# Around One Tryptophan: An Antibody on an HTH crp-Type Domain

The only tryptophan in this target sits in a loop at the antibody's binding site, with a phenylalanine and a tyrosine also in reach. Wide aromatic surfaces like these offer a binder plenty to press against, but they sit among lysines and arginines, so greasy contacts and charge both matter.

The target is an HTH crp-type domain-containing protein from Gammaproteobacteria, and the sequence may be one domain of it. Helix-turn-helix domains are best known for binding DNA. The binder is an antibody Fv, with a heavy chain (H:) and a light chain (L:). Residues are numbered straight along each chain, not by an antibody scheme; those without a prefix belong to the target.

Target sequence: MIALLEDVTFSAIDTRLSKVLLAEESGIITLTHQELATKLGSAREVISRHLKRFEAYGWVSLNRGTVTLLDTEALGKIADKH

Starting design: VH: QVQLVQSGAEVKKPGSSVKVSCKASGGSIGGLPISWVRQAPGQGLEWMGWIMPEIGLENYAQKFQGRVIITADESSNTAYMELNSLKSEDTAVYYCAKNELMEDIGDEDTFTIVLYIWGQGTMVTVSS VL: DIVLTQTPLSLPVSLGDQASISCRSSQSLLHSNANNYIHWYLQKPGQSPKLLIYKVSIRLSGVPDRFSGSGSGTDFTLKISRVEAEDLGVYFCSQQGPNQRWTFGAGTKLELK

A model of the two together, with the target as the first chain:
Amino acid sequence: MIALLEDVTFSAIDTRLSKVLLAEESGIITLTHQELATKLGSAREVISRHLKRFEAYGWVSLNRGTVTLLDTEALGKIADKH
Amino acid sequence: QVQLVQSGAEVKKPGSSVKVSCKASGGSIGGLPISWVRQAPGQGLEWMGWIMPEIGLENYAQKFQGRVIITADESSNTAYMELNSLKSEDTAVYYCAKNELMEDIGDEDTFTIVLYIWGQGTMVTVSS
Amino acid sequence: DIVLTQTPLSLPVSLGDQASISCRSSQSLLHSNANNYIHWYLQKPGQSPKLLIYKVSIRLSGVPDRFSGSGSGTDFTLKISRVEAEDLGVYFCSQQGPNQRWTFGAGTKLELK
């Protein structure tokens, strides 16, 4: 069964997540999804879904224990959305 | 469900420009990209570019870089494609298509982006 | 950009035949997560393209199970086990890579003999 996501906008979680990711100057974030969730006051499952969405866009690469930034311009635009 | 309705057919002279509109209803043009794809008569599909209206991010096919301008107006829920310096080979049907995020229920590979919702197409004819 | 090469360009059939359409990519489409992001569309005359199958083999709701997709890496196939009149039209494969830059195969016209 295919789930089409009708309400696909960037939320406050996306903005805050983007800011946290961009704060790492190396572009390699060695925080787990749980650690990111704790930092953002959210559940791990929520952060994992937002990160996987960013991966689908090609903005990050997800590997075990790391998030690698691939498109900081795009993430910056999300971080500046208010 | 989102529907995309495009502006009507256009006849243009070489060297002029065309601007095709794509109005969304039943949902927002939102954060997912709106792509433009054209199809010359009897030919295949050719992706031109997209815009992600909510954050203003754009991407263009190299062939059209410098000639195509894709814009959006969130207040009117409408995307636009403007193609400049028209030539006869630009005669085509121009489609807008909304990228959609697909998720399989129970699949841990989370999201796939596809061109799922398409407008009806706008015929642009370029002739002297 | 990634080039998708479809064969054949024209596929004449009789109703009830099996049909097989090939799509070959100029670069591997195999992602590190083991998925291949290649999709199949059908365009009937005078209509917009309609997505049938995404991510190699996943059928959209309402797409009959006589349609199946397979492949990995550079070689992908769409099969129709028993062609019906409603299946006639032009089939396109497509991909968008990790950077959302879409390309399409040239199309395969499925038509009656």
């Amino acid at each position: 069964m295919i789930a089409l996501l009708e309400d696909v906008t960037f939320s406050a979680i996306d903005t805050r997540l983007s800011k946290v990711l961009l704060a790492e100057e190396s572009g390699i974030i060695t925080l787990t999804h749980q650690e990111l969730a704790t930092k953002l006051g959210s559940a791990r499952e929520v952060i994992s879904r937002h990160l996987k969405r960013f991966e689908a866009y090609g903005w990050v690469s997800l590997n075990r224990g790391t998030v690698t930034l691939l498109d900081t311009e795009a993430l910056g635009k999300i971080a500046d959305k208010h | 469900q989102v529907q995309l309705v495009q502006s009507g057919a256009e006849v243009k002279k070489p060297g002029s420009s065309v601007k095709v509109s794509c109005k969304a209803s039943g949902g927002s043009i939102g954060g997912l990209p709106i792509s433009w794809v054209r199809q010359a008569p009897g030919q295949g599909l050719e992706w031109m570019g997209w815009i992600m209206p909510e954050i203003g991010l754009e991407n263009y096919a190299q062939k059209f870089q410098g000639r195509v301008i894709i814009t959006a107006d969130e207040s009117s829920n409408t995307a636009y494609m403007e193609l400049n310096s028209l030539k006869s080979e630009d005669t085509a049907v121009y489609y807008c298509a909304k990228n959609e995020l697909m998720e399989d229920i129970g699949d841990e590979d989370t999201f796939t982006i596809v061109l799922y919702i398409w407008g009806q197409g706008t015929m642009v004819t370029v002739s002297s | 950009d990634i080039v998708l090469t479809q064969t054949p360009l024209s596929l004449p059939v009789s109703l009830g035949d099996q049909a097989s359409i090939s799509c070959r990519s100029s670069q591997s489409l195999l992602h590190s997560n083991a998925n291949n992001y290649i999709h199949w569309y059908l365009q009937k005359p005078g209509q917009s393209p309609k997505l049938l199958i995404y991510k190699v083999s996943i059928r959209l709701s309402g797409v009959p199970d006589r349609f199946s997709g397979s492949g990995s890496g550079t070689d992908f196939t769409l099969k129709i086990s028993r062609v019906e009149a409603e299946d006639l039209g032009v089939y396109f494969c497509s991909q968008q890579g990790p950077n959302q830059r879409w390309t399409f195969g040239a199309g395969t016209k499925l038509e009656l003999k």

The tryptophan is W59, and the aromatics near it are F10 and Y57. CDR-H2 covers W59, F10 and the lysines K77 and K81. CDR-H3 reaches R49, K52 and R53, while the light chain touches Y57. Every structure and every outcome here comes from computation, not from the bench, and any of them may be mistaken.

## The tryptophan patch and the basic helix

The first mutant is H:L57->S/H:E108->Q. In the template, H:L57 in CDR-H2 lies against W59, A74 and K77, while H:E108 in CDR-H3 gives a backbone hydrogen bond to K52. The double mutant is a much poorer predicted binder, so the template is kept. Neither new side chain settles into a reliable position, so their contacts can't be described. Serine is smaller and more polar than leucine, which probably suits the tryptophan less, but the pair can't be separated here.

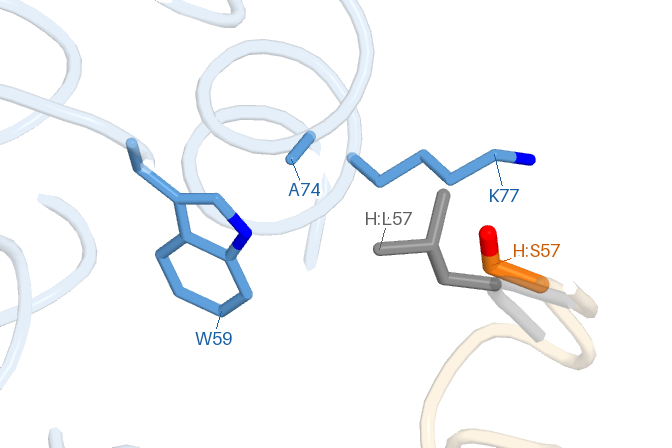
H:L57->S near W59, A74 and K77, with the old side chain in gray, the new one in orange and the target's residues in blue. Here and below, any dashes link polar atoms that lie close in one sampled model; the text goes by what most predictions agree on, which may be fewer bonds.

Next comes H:F111->V. This CDR-H3 phenylalanine spreads over R49, K52 and R53, three basic residues on one helix. Predicted binding is reduced, and the template stands. The valine's placement is uncertain, but it has no aromatic ring and far less surface, and that is a likely reason for the loss.

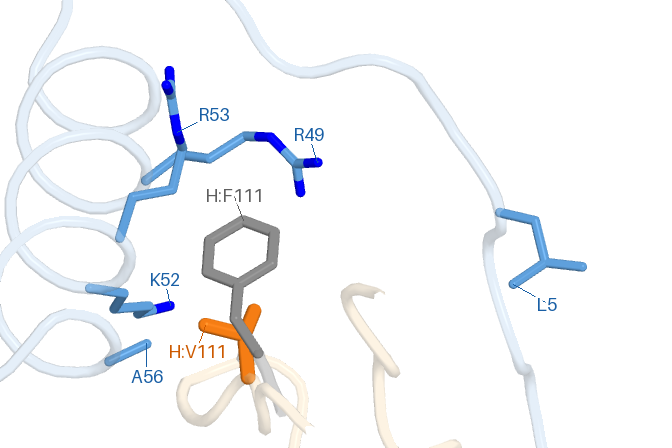
H:F111->V beside the basic residues R49, K52 and R53, with L5 and A56 nearby.

The mutant H:I55->F/H:E103->D changes both loops. H:I55 in CDR-H2 touches F10, W59 and I78, and H:E103 in CDR-H3 forms a salt bridge with R49. This mutant is expected to be a much weaker binder and is set aside. The model gives no dependable placement for either new residue. Phenylalanine is bulkier than isoleucine and aspartate is shorter than glutamate, so either mutation could be at fault.

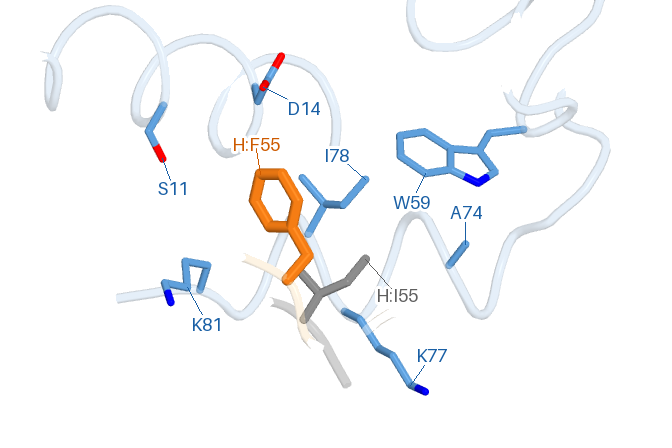
H:I55->F near W59, A74, K77, I78 and K81, with S11 and D14 also drawn.

## The middle of CDR-H3, and CDR-H2 again

In H:L101->R/H:D104->S, the first position is a leucine resting on V8 and R53, and the second is an aspartate that only grazes M1 and I2. The result is a much poorer predicted binder, and the template goes on unchanged. Neither replacement has a trustworthy position. One plausible problem is that arginine brings a positive charge towards the target's own R53, though the loss of the aspartate may contribute.

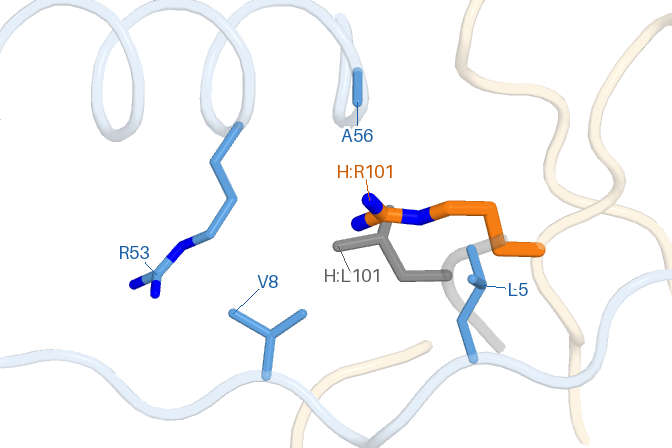
H:L101->R near V8 and R53, with L5 and A56 alongside.

H:L57->V returns to the leucine on W59, A74 and K77, this time alone. It too is a poorer predicted binder, and leucine stays in the template. The valine keeps A74 and K77 but loses W59. It is just as nonpolar as leucine but shorter, so reach seems to matter at this position, not just greasiness.

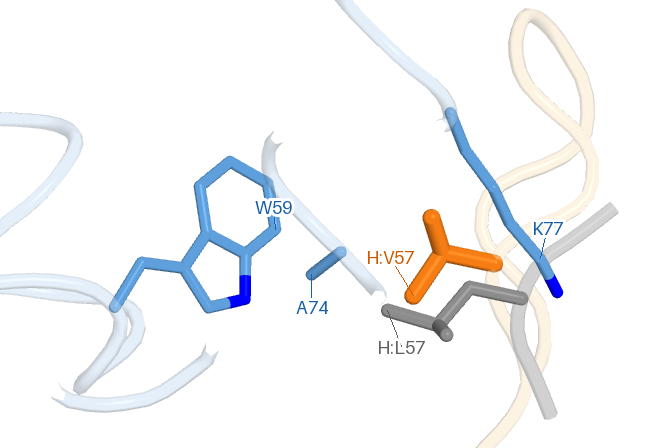
H:L57->V against W59, A74 and K77.

H:I55->R/H:T110->V revisits the isoleucine that touches F10, W59 and I78, and adds a CDR-H3 threonine with no steady contact on the target. Predicted binding is greatly reduced, so neither mutation is carried forward. The new side chains are again poorly placed in the model. A charged arginine is likely a bad match for F10, W59 and I78. Polarity can't be the whole story at this position, though, since the mutant with nonpolar phenylalanine here also fared badly.

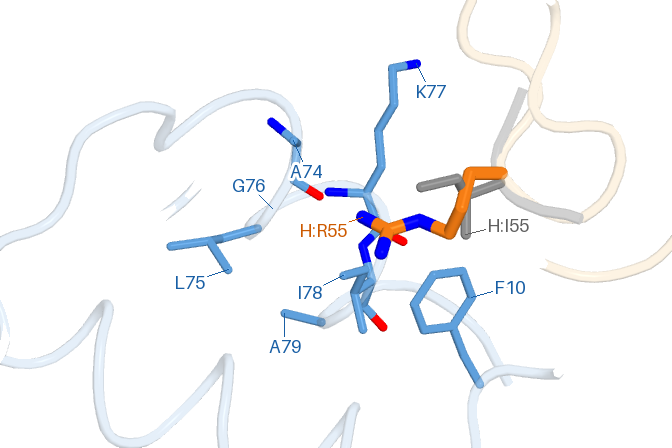
H:I55->R near F10, K77 and I78, with A74, L75, G76 and A79 around it.

## CDR-H1 over the V8–F10 loop

H:G31->N concerns a CDR-H1 glycine that comes near V8, T9, F10 and Y57 but, having no side chain, makes only slight contact. The mutant is a better predicted binder and becomes the new template. The asparagine side chain hydrogen-bonds to the backbone of V8 and rests on F10. A polar side chain where there was none probably accounts for the gain.

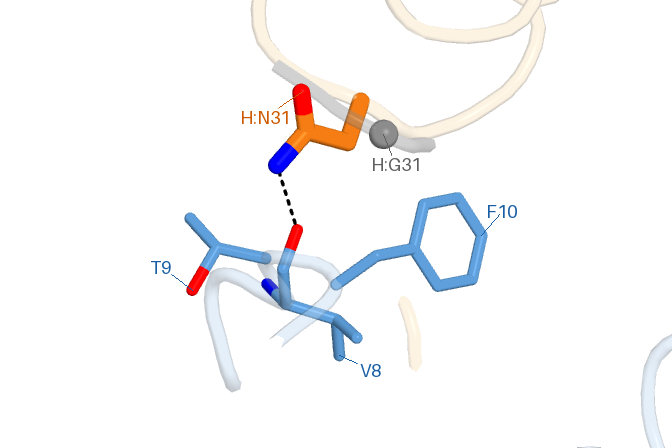
H:G31->N at the loop formed by V8, T9 and F10.

## K77 and the first strand

H:G56->D/H:M102->I pairs a CDR-H2 glycine that lightly brushes K77 with a CDR-H3 methionine that lies on L4. Predicted binding is improved again, and both mutations enter the template. H:D56 now has a salt bridge with K77 as well as a backbone hydrogen bond to it, while H:I102 touches A3 and L5 instead of L4. Elsewhere, H:K98 gains a salt bridge with D7. Opposite charges at K77 are an attractive explanation, but the two mutations were never tested apart.

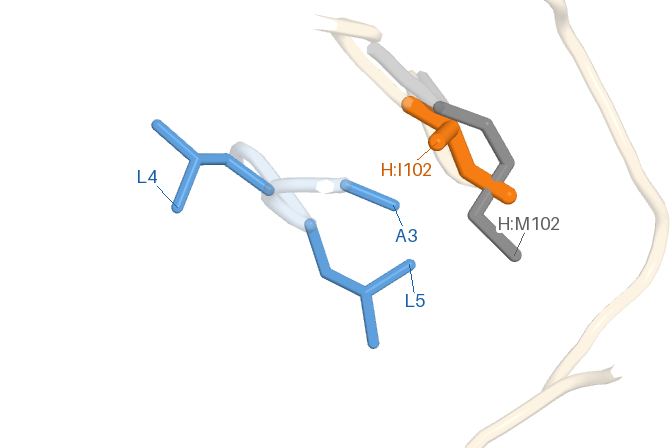
H:M102->I against the strand residues A3, L4 and L5.

In H:L101->I/H:D109->F, the template's leucine shares a backbone hydrogen bond with E6 and touches R53, while H:D109 hardly meets K52. Predicted binding is unchanged, and the template keeps both original residues. H:I101 lies on V8 and R53, and H:F109 covers R49 and K52. In the same model, however, H:I105 loses its backbone hydrogen bond with I2 and its contact with L4. Gains in one place may be offsetting losses in another.

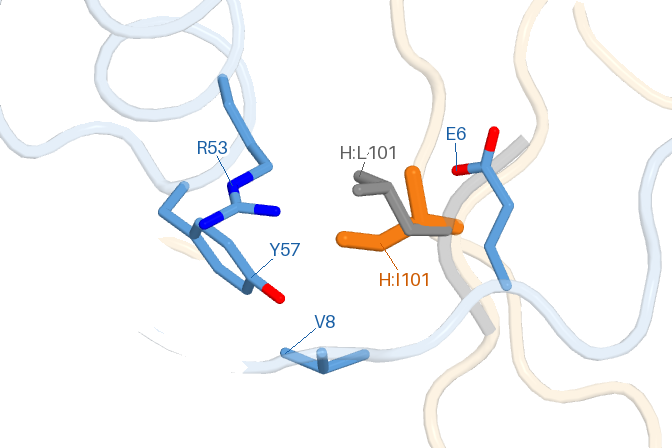
H:L101->I among E6, V8, R53 and Y57.

H:I105->T/L:I58->V spans both chains. H:I105 has that backbone hydrogen bond with I2 and a side-chain contact with L4; L:I58 in CDR-L2 just reaches M1. The mutant comes out level with the template, which is retained. Both new residues lack steady contacts with the target, and nothing in the contacts explains why losing them carries no predicted cost.

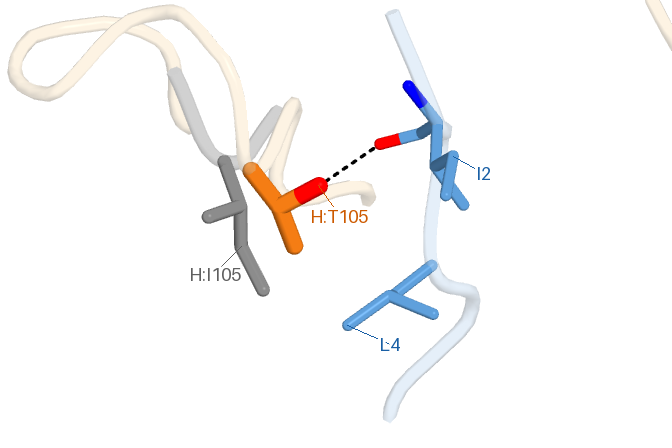
H:I105->T near I2 and L4.

## Y57 and the light chain

H:I113->L/L:Q100->M works on Y57 from both chains: H:I113 touches A56 and Y57, and L:Q100 in CDR-L3 touches Y57. There is no predicted change in binding, and the template carries on as before. H:L113 keeps only Y57, while L:M100 meets Y57 and W59. Farther away, H:N31 picks up a hydrogen bond to D7 as H:K98 loses its salt bridge there. Nonpolar side chains of similar size may be largely interchangeable against the tyrosine.

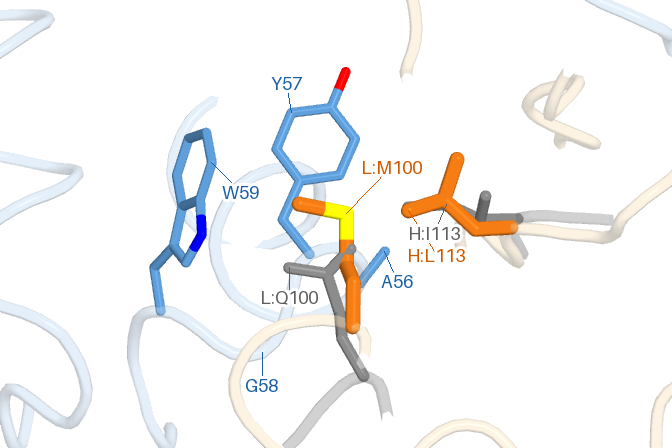
L:Q100->M and H:I113->L around Y57 and W59, with A56 and G58.

L:P98->D alters a CDR-L3 proline at the edge of the site, where it scarcely meets G58. The mutant is expected to bind about as well as the template, and the proline stays. The aspartate has the same faint contact with G58, so the mutation probably sits too far out to matter much.

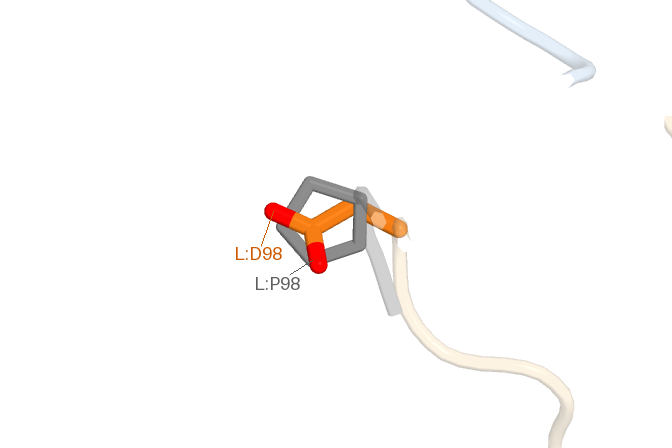
L:P98->D at the edge of the site, where no target residue is close enough to be drawn.

## CDR-H1 again, beside D7

H:L32->Q/H:P33->Q changes two neighbors in CDR-H1. In the current template H:L32 has no steady contact with the target, and H:P33 touches V8. The double mutant is a better predicted binder, and both glutamines are carried forward. H:Q32 comes just within range of D7, and H:Q33 still lies on V8. Nearby, H:N31 now touches T9 and H:L101 touches E6. These modest shifts don't fully explain the gain; polar side chains may simply suit this rim better.

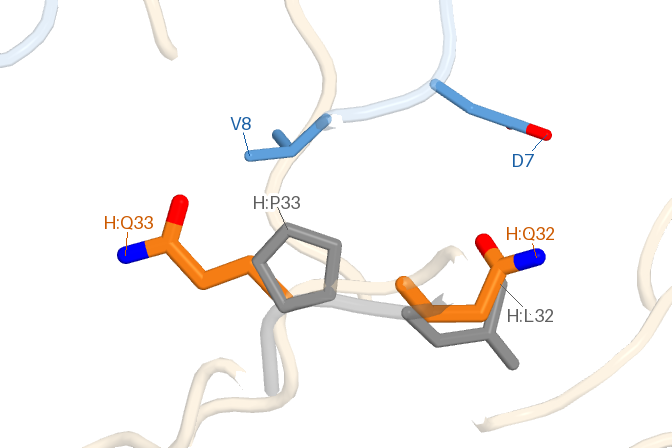
H:P33->Q and H:L32->Q near V8 and D7.

## The target's first residues

H:Y116->V/L:Y54->L takes one tyrosine from each chain. H:Y116 in CDR-H3 lies on L5, and L:Y54, a framework residue, only skims A3. Predicted binding is unchanged, and both tyrosines remain in the template. H:V116 loses its steady contact, while L:L54 gains one with I2. That exchange of nonpolar contacts may roughly balance.

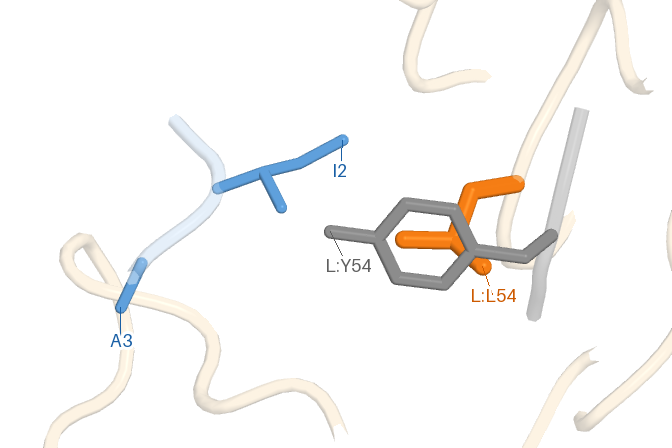
L:Y54->L near I2 and A3.

H:D104->T tests the CDR-H3 aspartate, which touches M1 in the template. The mutant is predicted to bind about equally well, so the aspartate is kept. Threonine also touches M1, which fits the lack of change and suggests that a negative charge isn't essential here.

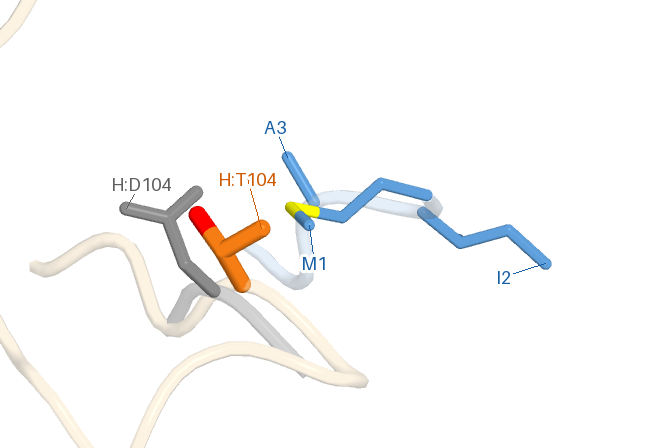
H:D104->T near M1, I2 and A3.

The best design overall is therefore the one with H:Q32 and H:Q33. It also carries H:N31, H:D56 and H:I102, and is a much better predicted binder than the starting design.

Final design: VH: QVQLVQSGAEVKKPGSSVKVSCKASGGSIGNQQISWVRQAPGQGLEWMGWIMPEIDLENYAQKFQGRVIITADESSNTAYMELNSLKSEDTAVYYCAKNELIEDIGDEDTFTIVLYIWGQGTMVTVSS VL: DIVLTQTPLSLPVSLGDQASISCRSSQSLLHSNANNYIHWYLQKPGQSPKLLIYKVSIRLSGVPDRFSGSGSGTDFTLKISRVEAEDLGVYFCSQQGPNQRWTFGAGTKLELK

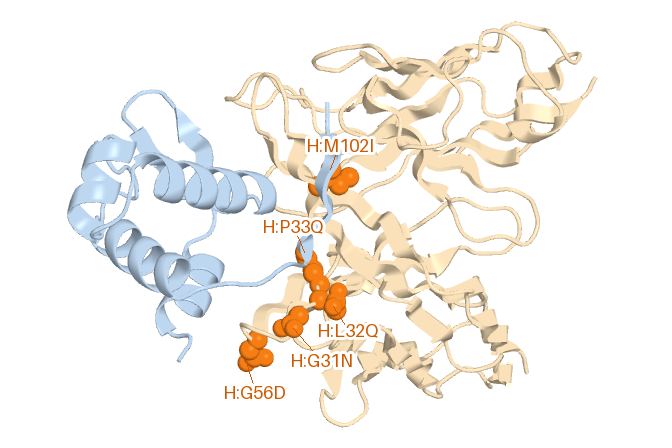
The whole final complex, with the target in pale blue, the binder in pale orange and the side chains that differ from the start as orange spheres.

## What this target wants from a binder

At W59, the predictions favor a nonpolar side chain long enough to reach it. Leucine at H:57 is preferred to valine, and serine looks worse still, though it was tried only alongside another mutation. Isoleucine at H:55 suits F10 and I78; phenylalanine and arginine there both came with large predicted losses, each in a pair.

Over R49, K52 and R53, keep the broad aromatic ring of H:F111. A glutamate at H:103 can pair with R49, though its own importance was never isolated. Be wary of adding positive charge at H:101, next to R53; isoleucine there, tested with a second mutation, is tolerated.

Around V8, T9 and F10, polar CDR-H1 side chains are favored. Asparagine at H:31 has the clearest support because it was tested alone, while the glutamines at H:32 and H:33 improved the prediction only as a pair. At K77, aspartate at H:56 makes sense by charge, but it arrived together with H:I102, and the final model shows its backbone hydrogen bond without the salt bridge.

The first strand, Y57 and the light-chain edge look more forgiving. Several swaps there left predicted binding level, so they seem less promising places to look for large gains.